# Shaping a minibinder against an acyl carrier protein

We start with a helical minibinder of 71 residues, modelled with its second and third helices lying against an acyl carrier protein from an unclassified Corynebacterium.

The target sequence, which may be one domain of the protein: DIRCPPHGGQVLDRKSLEGKTFEQPQTRERSRNHRDSGIITILQELLGPKEISIDDDFFTIGADSLTAVRLTNSIRREMSVEISIRDVFNHPTVRELSDLIADIVGSDVEEGEI

The starting binder: MSVEEFLKEFDALLEELKKIGSEEEAFREFKAFLEKFKREHPDLSPEERREKFIEMLEEFLEIIDEAEENN

Computed backbone of the complex, before any changes:
């Protein structure tokens, strides 16, 4: 989807952005990208309707070990990335897990894109 | 009871879970087994329990993944 970048593709201009708070009306400061949002959606399906920050520890907000199994399975299928259940236990926030996935995907750099 | 005997019981459970037609029931039965494991191994170090626990979860995931492929 061309909306993967949430910023609309505009180059930063110092006068257009007057601080670290983004000028875009981002009520989802917790979500930084499509990976974050995808993981949050999966978690909401598993845990019920609740607000989830990318810094919330999964196991503090209600996840148990079987939630980790379901999360791992869903990520593998929806994002086509081979993470393990151990990865989820070692990276128990959306931020950490999303960053791991980005690192894995980045290691598969396509020649045409560089 | 030996660790090997426990693991044989776990393997037998996994084979029975393949026959259950509902993923929700399979998850429920697996959860019950995990709770029994946690209750009956108080002398393992926290790190050893965590590692074995994770290994059991990963084997369960493989069963679930295979069932989805055979649909």
């Amino acid at each position: 989807d061309i909306r993967c970048p949430p910023h609309g593709g505009q180059v930063l201009d110092r006068k257009s952005l007057e601080g670290k708070t983004f000028e875009q009306p981002q009520t989802r400061e917790r979500s930084r990208n499509h990976r974050d949002s995808g993981i949050i959606t999966i978690l909401q399906e598993l845990l019920g309707p609740k607000e989830i920050s990318i810094d919330d520890d999964f196991f503090t907000i209600g996840a148990d070990s079987l939630t980790a199994v379901r999360l791992t399975n869903s990520i593998r299928r929806e994002m086509s990335v081979e993470i393990s259940i151990r990865d989820v236990f070692n990276h128990p926030t959306v931020r950490e897990l999303s960053d791991l996935i980005a690192d894995i995907v980045g290691s598969d750099v396509e020649e045409g894109e560089i | 009871m030996s660790v090997e005997e426990f693991l044989k019981e776990f393997d037998a459970l996994l084979e029975e879970l393949k026959k259950i037609g509902s993923e929700e029931e399979a998850f429920r039965e697996f959860k019950a087994f995990l709770e029994k494991f946690k209750r009956e191994h108080p002398d393992l170090s926290p790190e050893e329990r965590r590692e074995k626990f994770i290994e059991m979860l990963e084997e369960f995931l493989e069963i679930i993944d295979e069932a989805e492929e055979n649909n």

From helix 2, binder F27 covers target L66, V69 and R70, while F30 and K31 also meet L66. From helix 3, binder L57 and L61 rest on a patch around target V69 and I85, and E58 hydrogen-bonds to the target backbone. Binder E24, E51 and E68 form salt bridges with target R70, R86 and R77, respectively.

Every structure and outcome here comes from computational prediction, and none is measured. Substitutions are always in the binder, and each variant is built on and compared with the best design so far, which we call the template.

## 1. K31→G

Following K31→G, the binder is predicted to bind more strongly. The helix 2 lysine leans on target L66, whereas glycine only grazes it. Less contact does not itself explain a gain, though removing a long, charged side chain may ease crowding beside the leucine. This becomes the template.

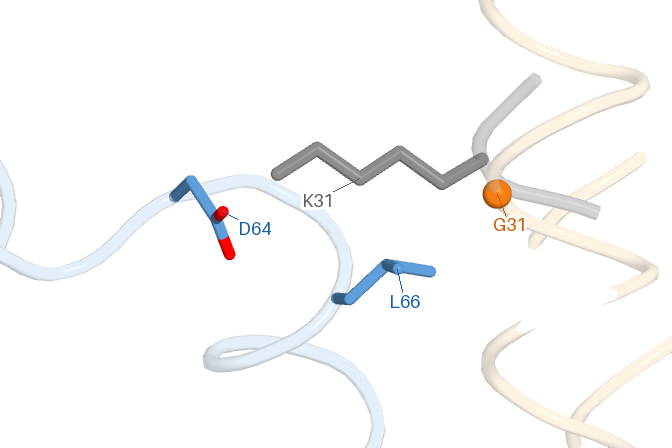
K31→G near target D64 and L66, with the old side chain gray, the new one orange and target residues blue. Throughout, dashed lines are the polar contacts of just the one model drawn; the discussion ignores those that don't recur across predictions.

## 2. F53→H + D65→E

When F53→H + D65→E is introduced, predicted binding improves. On helix 3, histidine turns a packing contact with target S65 into a hydrogen bond. Binder D65 only brushes target N73 and R76, but the longer glutamate forms a salt bridge with R76, which binder E62 gives up. Binder R50 also gains a hydrogen bond to target N90. Either substitution could be responsible, and both carry forward.

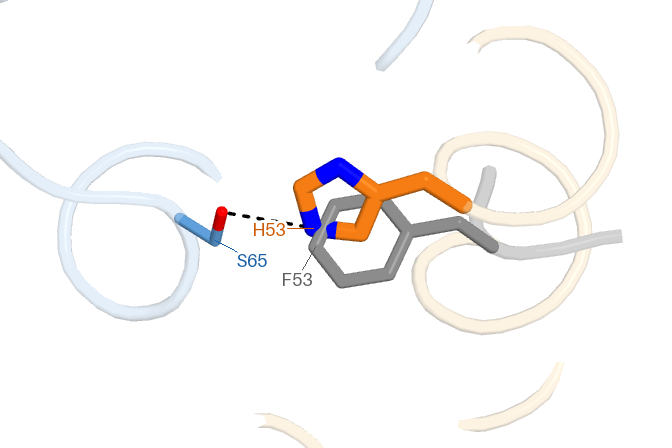
F53→H beside target S65.

## 3. E58→N

Variant E58→N behaves in the model as a severely compromised binder. The template's glutamate sits against target I85 and hydrogen-bonds to the backbone of I85 and R86. Asparagine, shorter and uncharged, keeps none of this, and binder L34 loses touch with target L66. We keep glutamate.

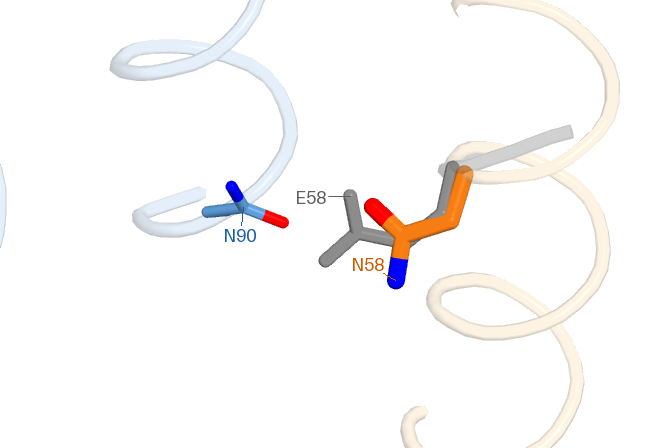
E58→N with target N90, the old binder laid onto the new pose.

## 4. L61→W

Next we evaluate L61→W, which greatly hurts predicted binding. Leucine nestles among target V69, T72, N73 and I85. Tryptophan keeps V69 and I85 and reaches R76, but loses the other two, and binder E58 drops its backbone bond to I85. The ring is probably too bulky here, so leucine stays.

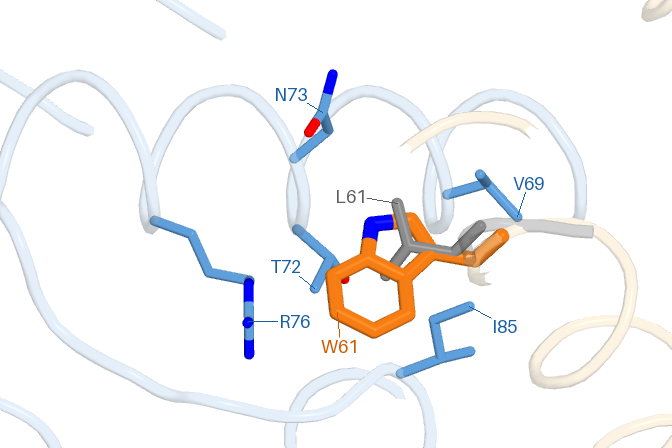
L61→W among target V69, T72, N73, R76 and I85.

## 5. F27→L + E58→K

Following F27→L + E58→K, the binder is expected to bind far more weakly. The model cannot place it reliably, leaving no new contacts to read. Leucine removes the ring covering target L66, V69 and R70, while lysine cannot accept glutamate's backbone hydrogen bonds. We cannot divide the blame, and neither is kept.

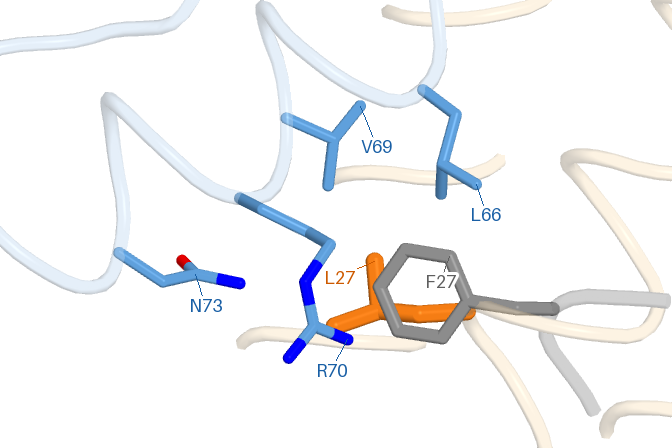
F27→L near target L66, V69, R70 and N73.

## 6. L57→I + E58→F

With L57→I + E58→F, predicted binding declines steeply, and the placement is again uncertain. Binder L57 normally touches target S65, V69, I85 and F89, and isoleucine branches differently. But phenylalanine also removes the carboxylate at 58, so isoleucine cannot be judged separately. The template stands.

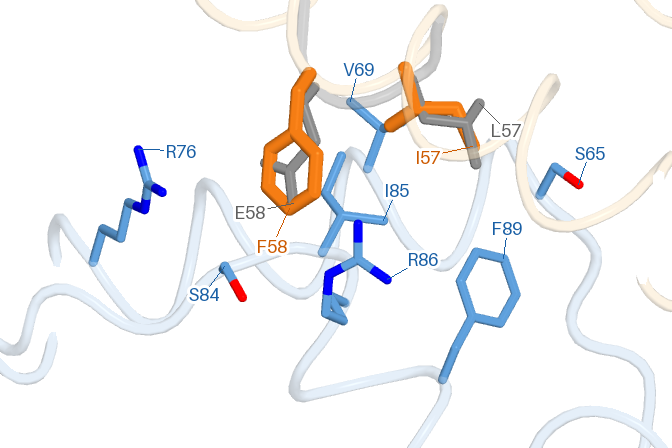
L57→I + E58→F laid onto the earlier pose, near target S65, V69, I85, R86 and F89.

## 7. E58→S

Variant E58→S is modelled as a much poorer binder. Serine scarcely reaches target I85, the backbone bonds vanish, and binder L34 again leaves target L66. As with asparagine, polarity seems insufficient without glutamate's reach and charge. We discard it.

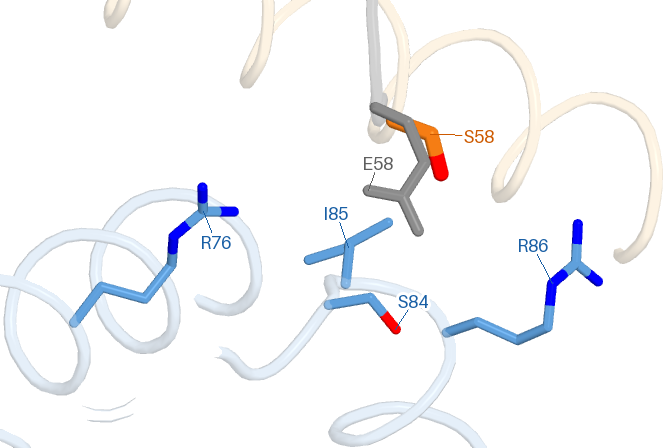
E58→S near target R76, S84, I85 and R86.

## 8. F27→Y + K52→L

We evaluate F27→Y + K52→L, which helps predicted binding. Tyrosine preserves the ring's contacts with target L66, V69 and R70, and binder E24 regains its salt bridge to R70. Position 52 on helix 3 has no lasting target contact with either side chain. Tyrosine may suit a partly polar edge, or leucine may steady the helix, but neither is tested alone. Both enter the template.

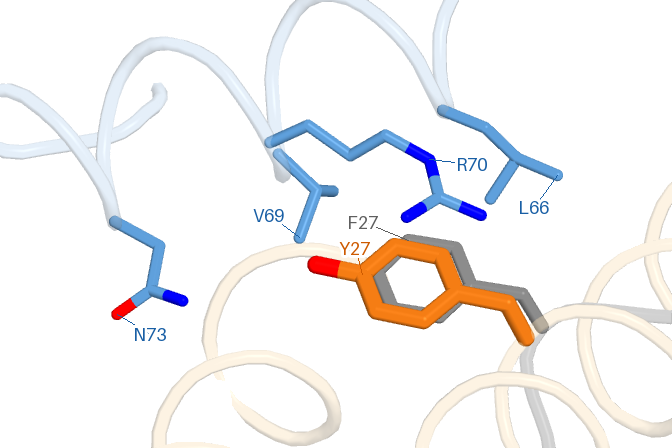
F27→Y against target L66, V69, R70 and N73.

## 9. E4→R + L34→I

Following E4→R + L34→I, predicted binding is about as strong as before. Position 4 on helix 1 stays clear of the target. On helix 2, isoleucine trades leucine's contact with target L66 for a faint touch on S65, suggesting that this contact is dispensable. Neither is adopted.

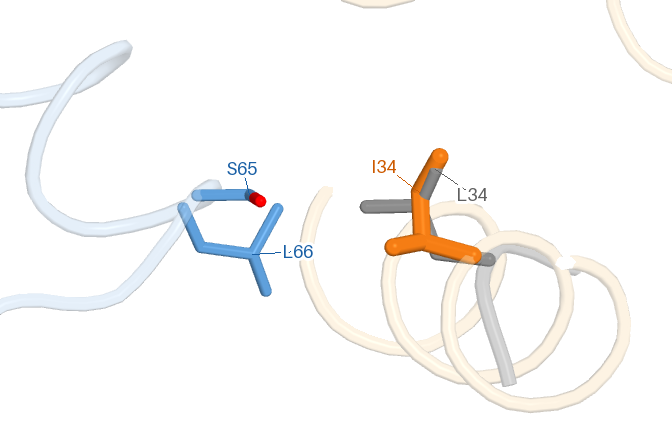
L34→I near target S65 and L66.

## 10. E4→R + F30→M

When E4→R + F30→M enters the template, computed binding holds steady. Arginine again makes no contact. Methionine meets target L66 as phenylalanine does, and binder F60 joins in, so a flexible hydrophobic side chain apparently serves here too. The template is unchanged.

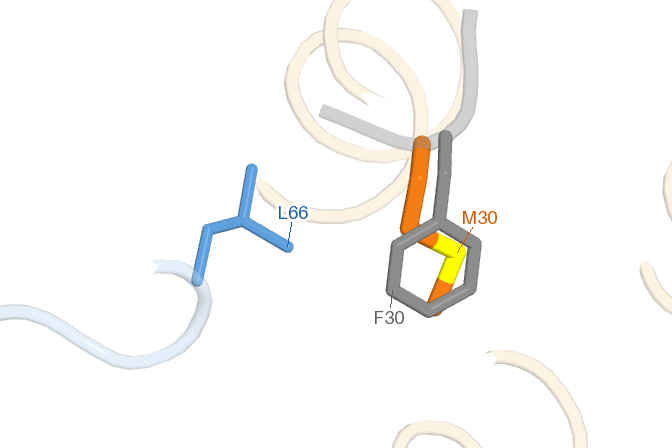
F30→M beside target L66.

## 11. A32→V + L34→I

Variant A32→V + L34→I is predicted to be roughly equivalent to the template. Position 32 on helix 2 remains off the interface, and isoleucine loses target L66. Binder E58 picks up target S84, while the bridge from binder E24 to target R70 disappears. We leave both substitutions behind.

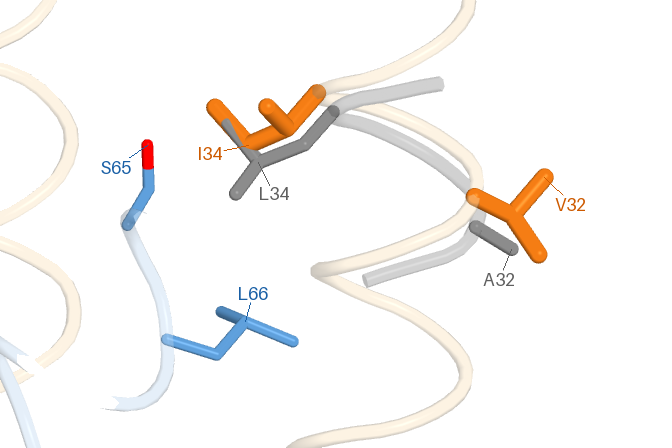
L34→I + A32→V, with target S65 and L66.

## 12. L7→R + A32→V

We evaluate L7→R + A32→V, which neither helps nor hurts predicted binding. These positions, on helices 1 and 2, do not engage the target before or after, which probably explains the indifference. Neither carries forward.

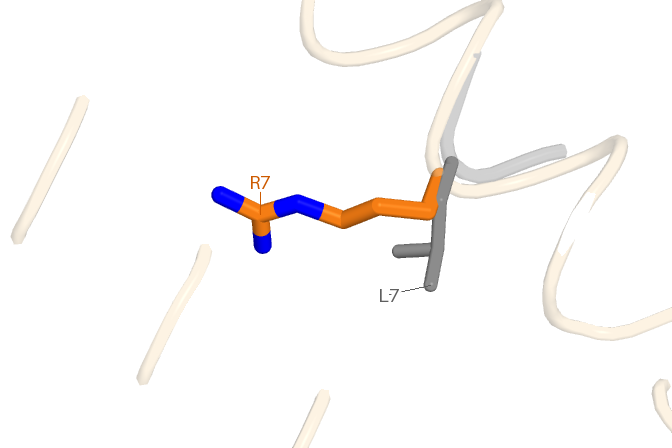
L7→R, with no target residue close enough to draw.

## 13. G21→K

Following G21→K, the binder is expected to bind about as well as before. This loop position gains a positive charge but still has no target partner. We keep glycine.

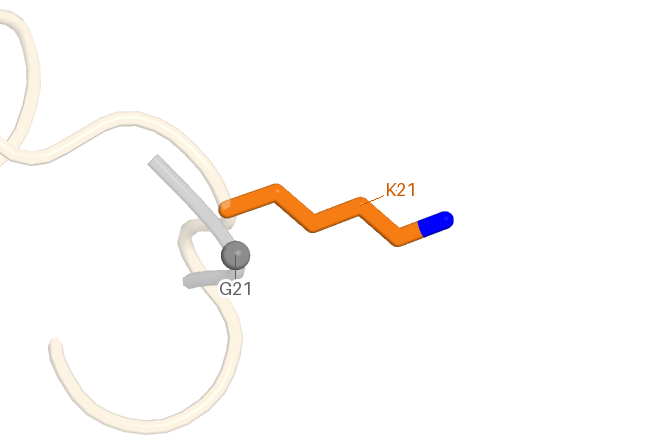
G21→K, with no target residue near enough to show.

## 14. L13→F + K18→R

With L13→F + K18→R, modelled binding stays level. Both helix 1 substitutions preserve the general chemistry, one hydrophobic and one basic, and neither position contacts the target. The template stays.

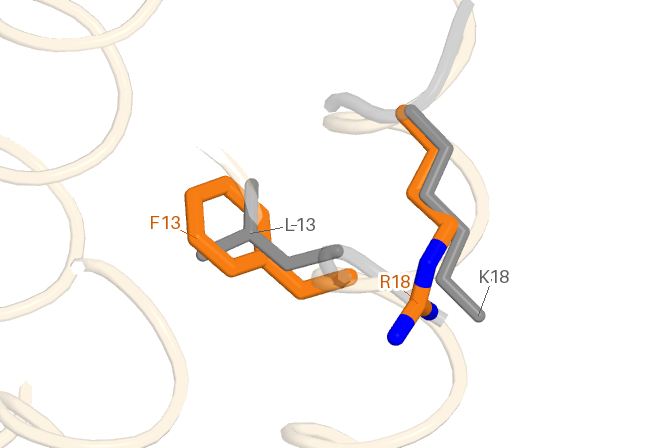
L13→F + K18→R, too far from the target for its residues to appear.

## 15. E24→L + E51→A

Variant E24→L + E51→A is predicted to be a far weaker binder, with no dependable placement. It removes the acids paired with target R70 and R86. Charge pairing probably helps position the helices, although variant 11 tolerates losing the R70 bridge, and neither substitution is isolated. Both glutamates stay.

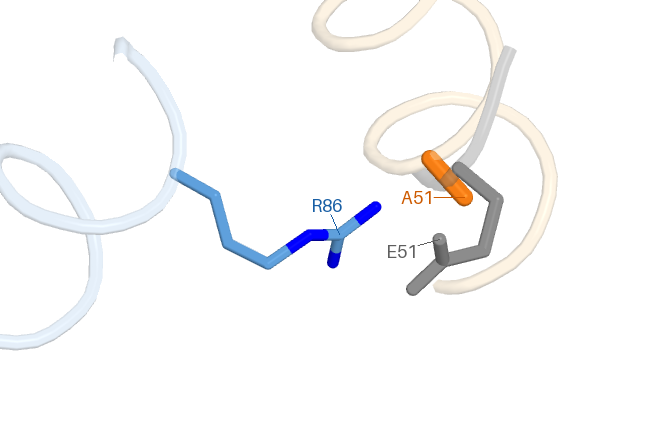
E51→A near target R86, with the variant laid onto the earlier pose.

## 16. L57→Q

We evaluate L57→Q, which hurts predicted binding. Glutamine touches the same target residues as leucine, S65, V69, I85 and F89, although binder L34 slips off target L66. The likely cost is burying a polar amide against a mostly greasy surface: the same neighbors need not mean the same fit. Leucine remains.

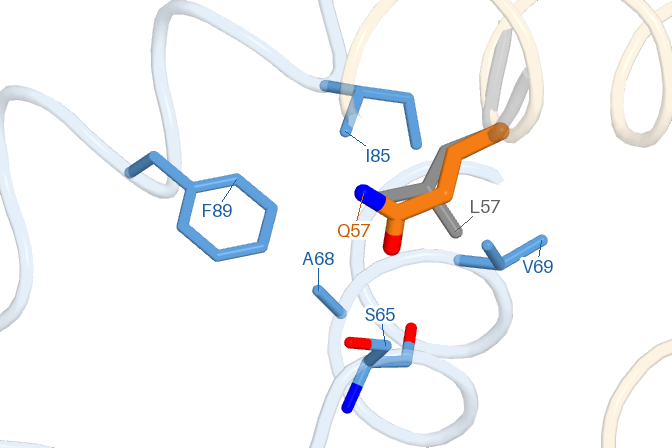
L57→Q among target S65, A68, V69, I85 and F89, the old binder laid onto the new pose.

## 17. F30→E + E68→D

Following F30→E + E68→D, the binder is predicted to bind much more weakly, and its pose shifts. Aspartate at the end of helix 3 retains the hydrogen bond to target N73 and the salt bridge to R77. Glutamate at 30, however, abandons target L66. So does binder L34, and Y27 loses target V69 and R70, while binder E23 gains a bridge to R70. Charge beside L66 is the likelier culprit, though untested alone. We keep neither.

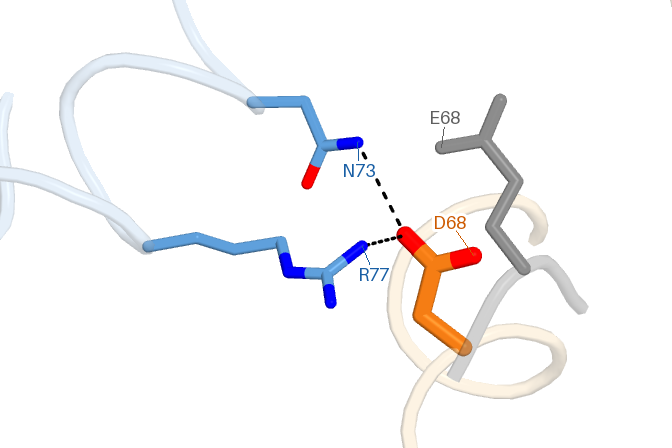
E68→D near target N73 and R77, the old binder laid onto the new pose.

## 18. G31→K + E58→H

When G31→K + E58→H is introduced, predicted binding falls sharply, and the model finds no trustworthy arrangement. Lysine reverses the earlier favorable substitution beside target L66, and histidine replaces the carboxylate that grips the backbone of target I85 and R86. Both may contribute, and neither is retained.

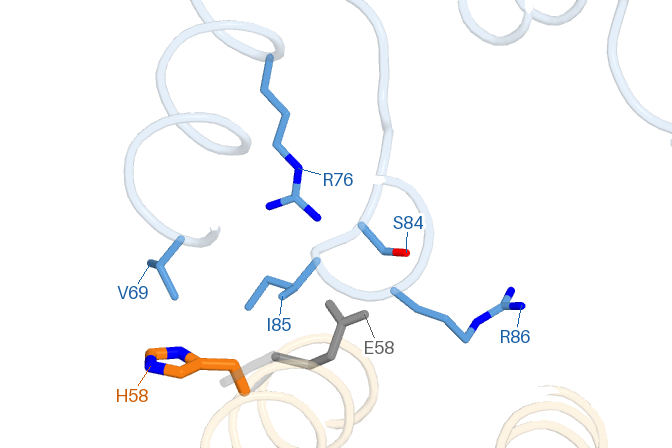
E58→H near target V69, R76, S84, I85 and R86.

## 19. M1→P

Variant M1→P behaves in the model much like the template. Neither residue engages the target from the binder's N-terminus, and an added contact between binder E58 and target S84 brings no evident benefit. We keep methionine.

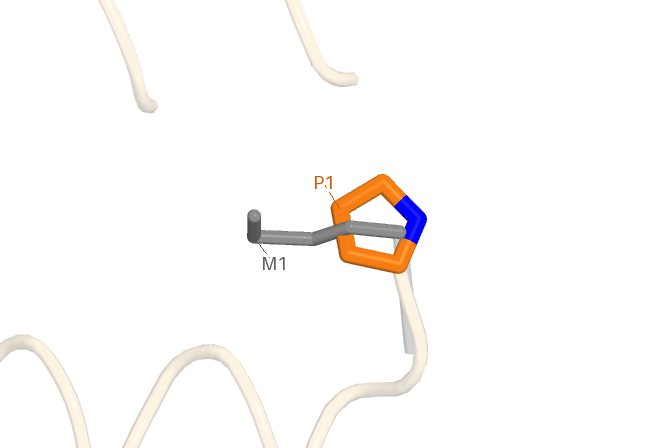
M1→P, with no target residue within drawing range.

## What this target wants

The best design is variant 8, carrying F27→Y + K31→G + K52→L + F53→H + D65→E. It is predicted to bind far better than the start, with a confidently modelled interface.

Its sequence: MSVEEFLKEFDALLEELKKIGSEEEAYREFGAFLEKFKREHPDLSPEERRELHIEMLEEFLEIIEEAEENN

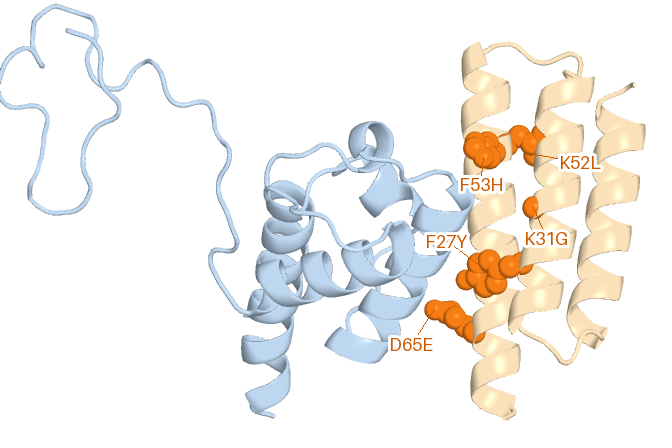
The whole final complex, target pale blue and binder pale orange, with side chains that differ from the start as orange spheres.

The predictions favor a hydrophobic center, with binder L57 and L61 fitted around target V69 and I85. Beside it, they favor glutamate at binder 58, bonded to the backbone of target I85 and R86. Every variant replacing it fares far worse, including two that change nothing else.

Around target L66, they favor an aromatic ring at binder 27, phenylalanine or methionine at 30, and glycine over lysine at 31. At the rim, the best design offers binder H53 to target S65, and glutamates at 24, 51, 65 and 68 to target R70, R86, R76 and R77, respectively, though their individual contributions remain unresolved.

The predictions argue against tryptophan at binder 61, a polar amide at 57, removing the acids at 24 and 51 together, and probably charge at 30. The substitutions tried in helix 1 and the loops make little predicted difference. What this target appears to want is a snug hydrophobic fit, a glutamate anchored to its backbone, and acidic partners for the surrounding arginines.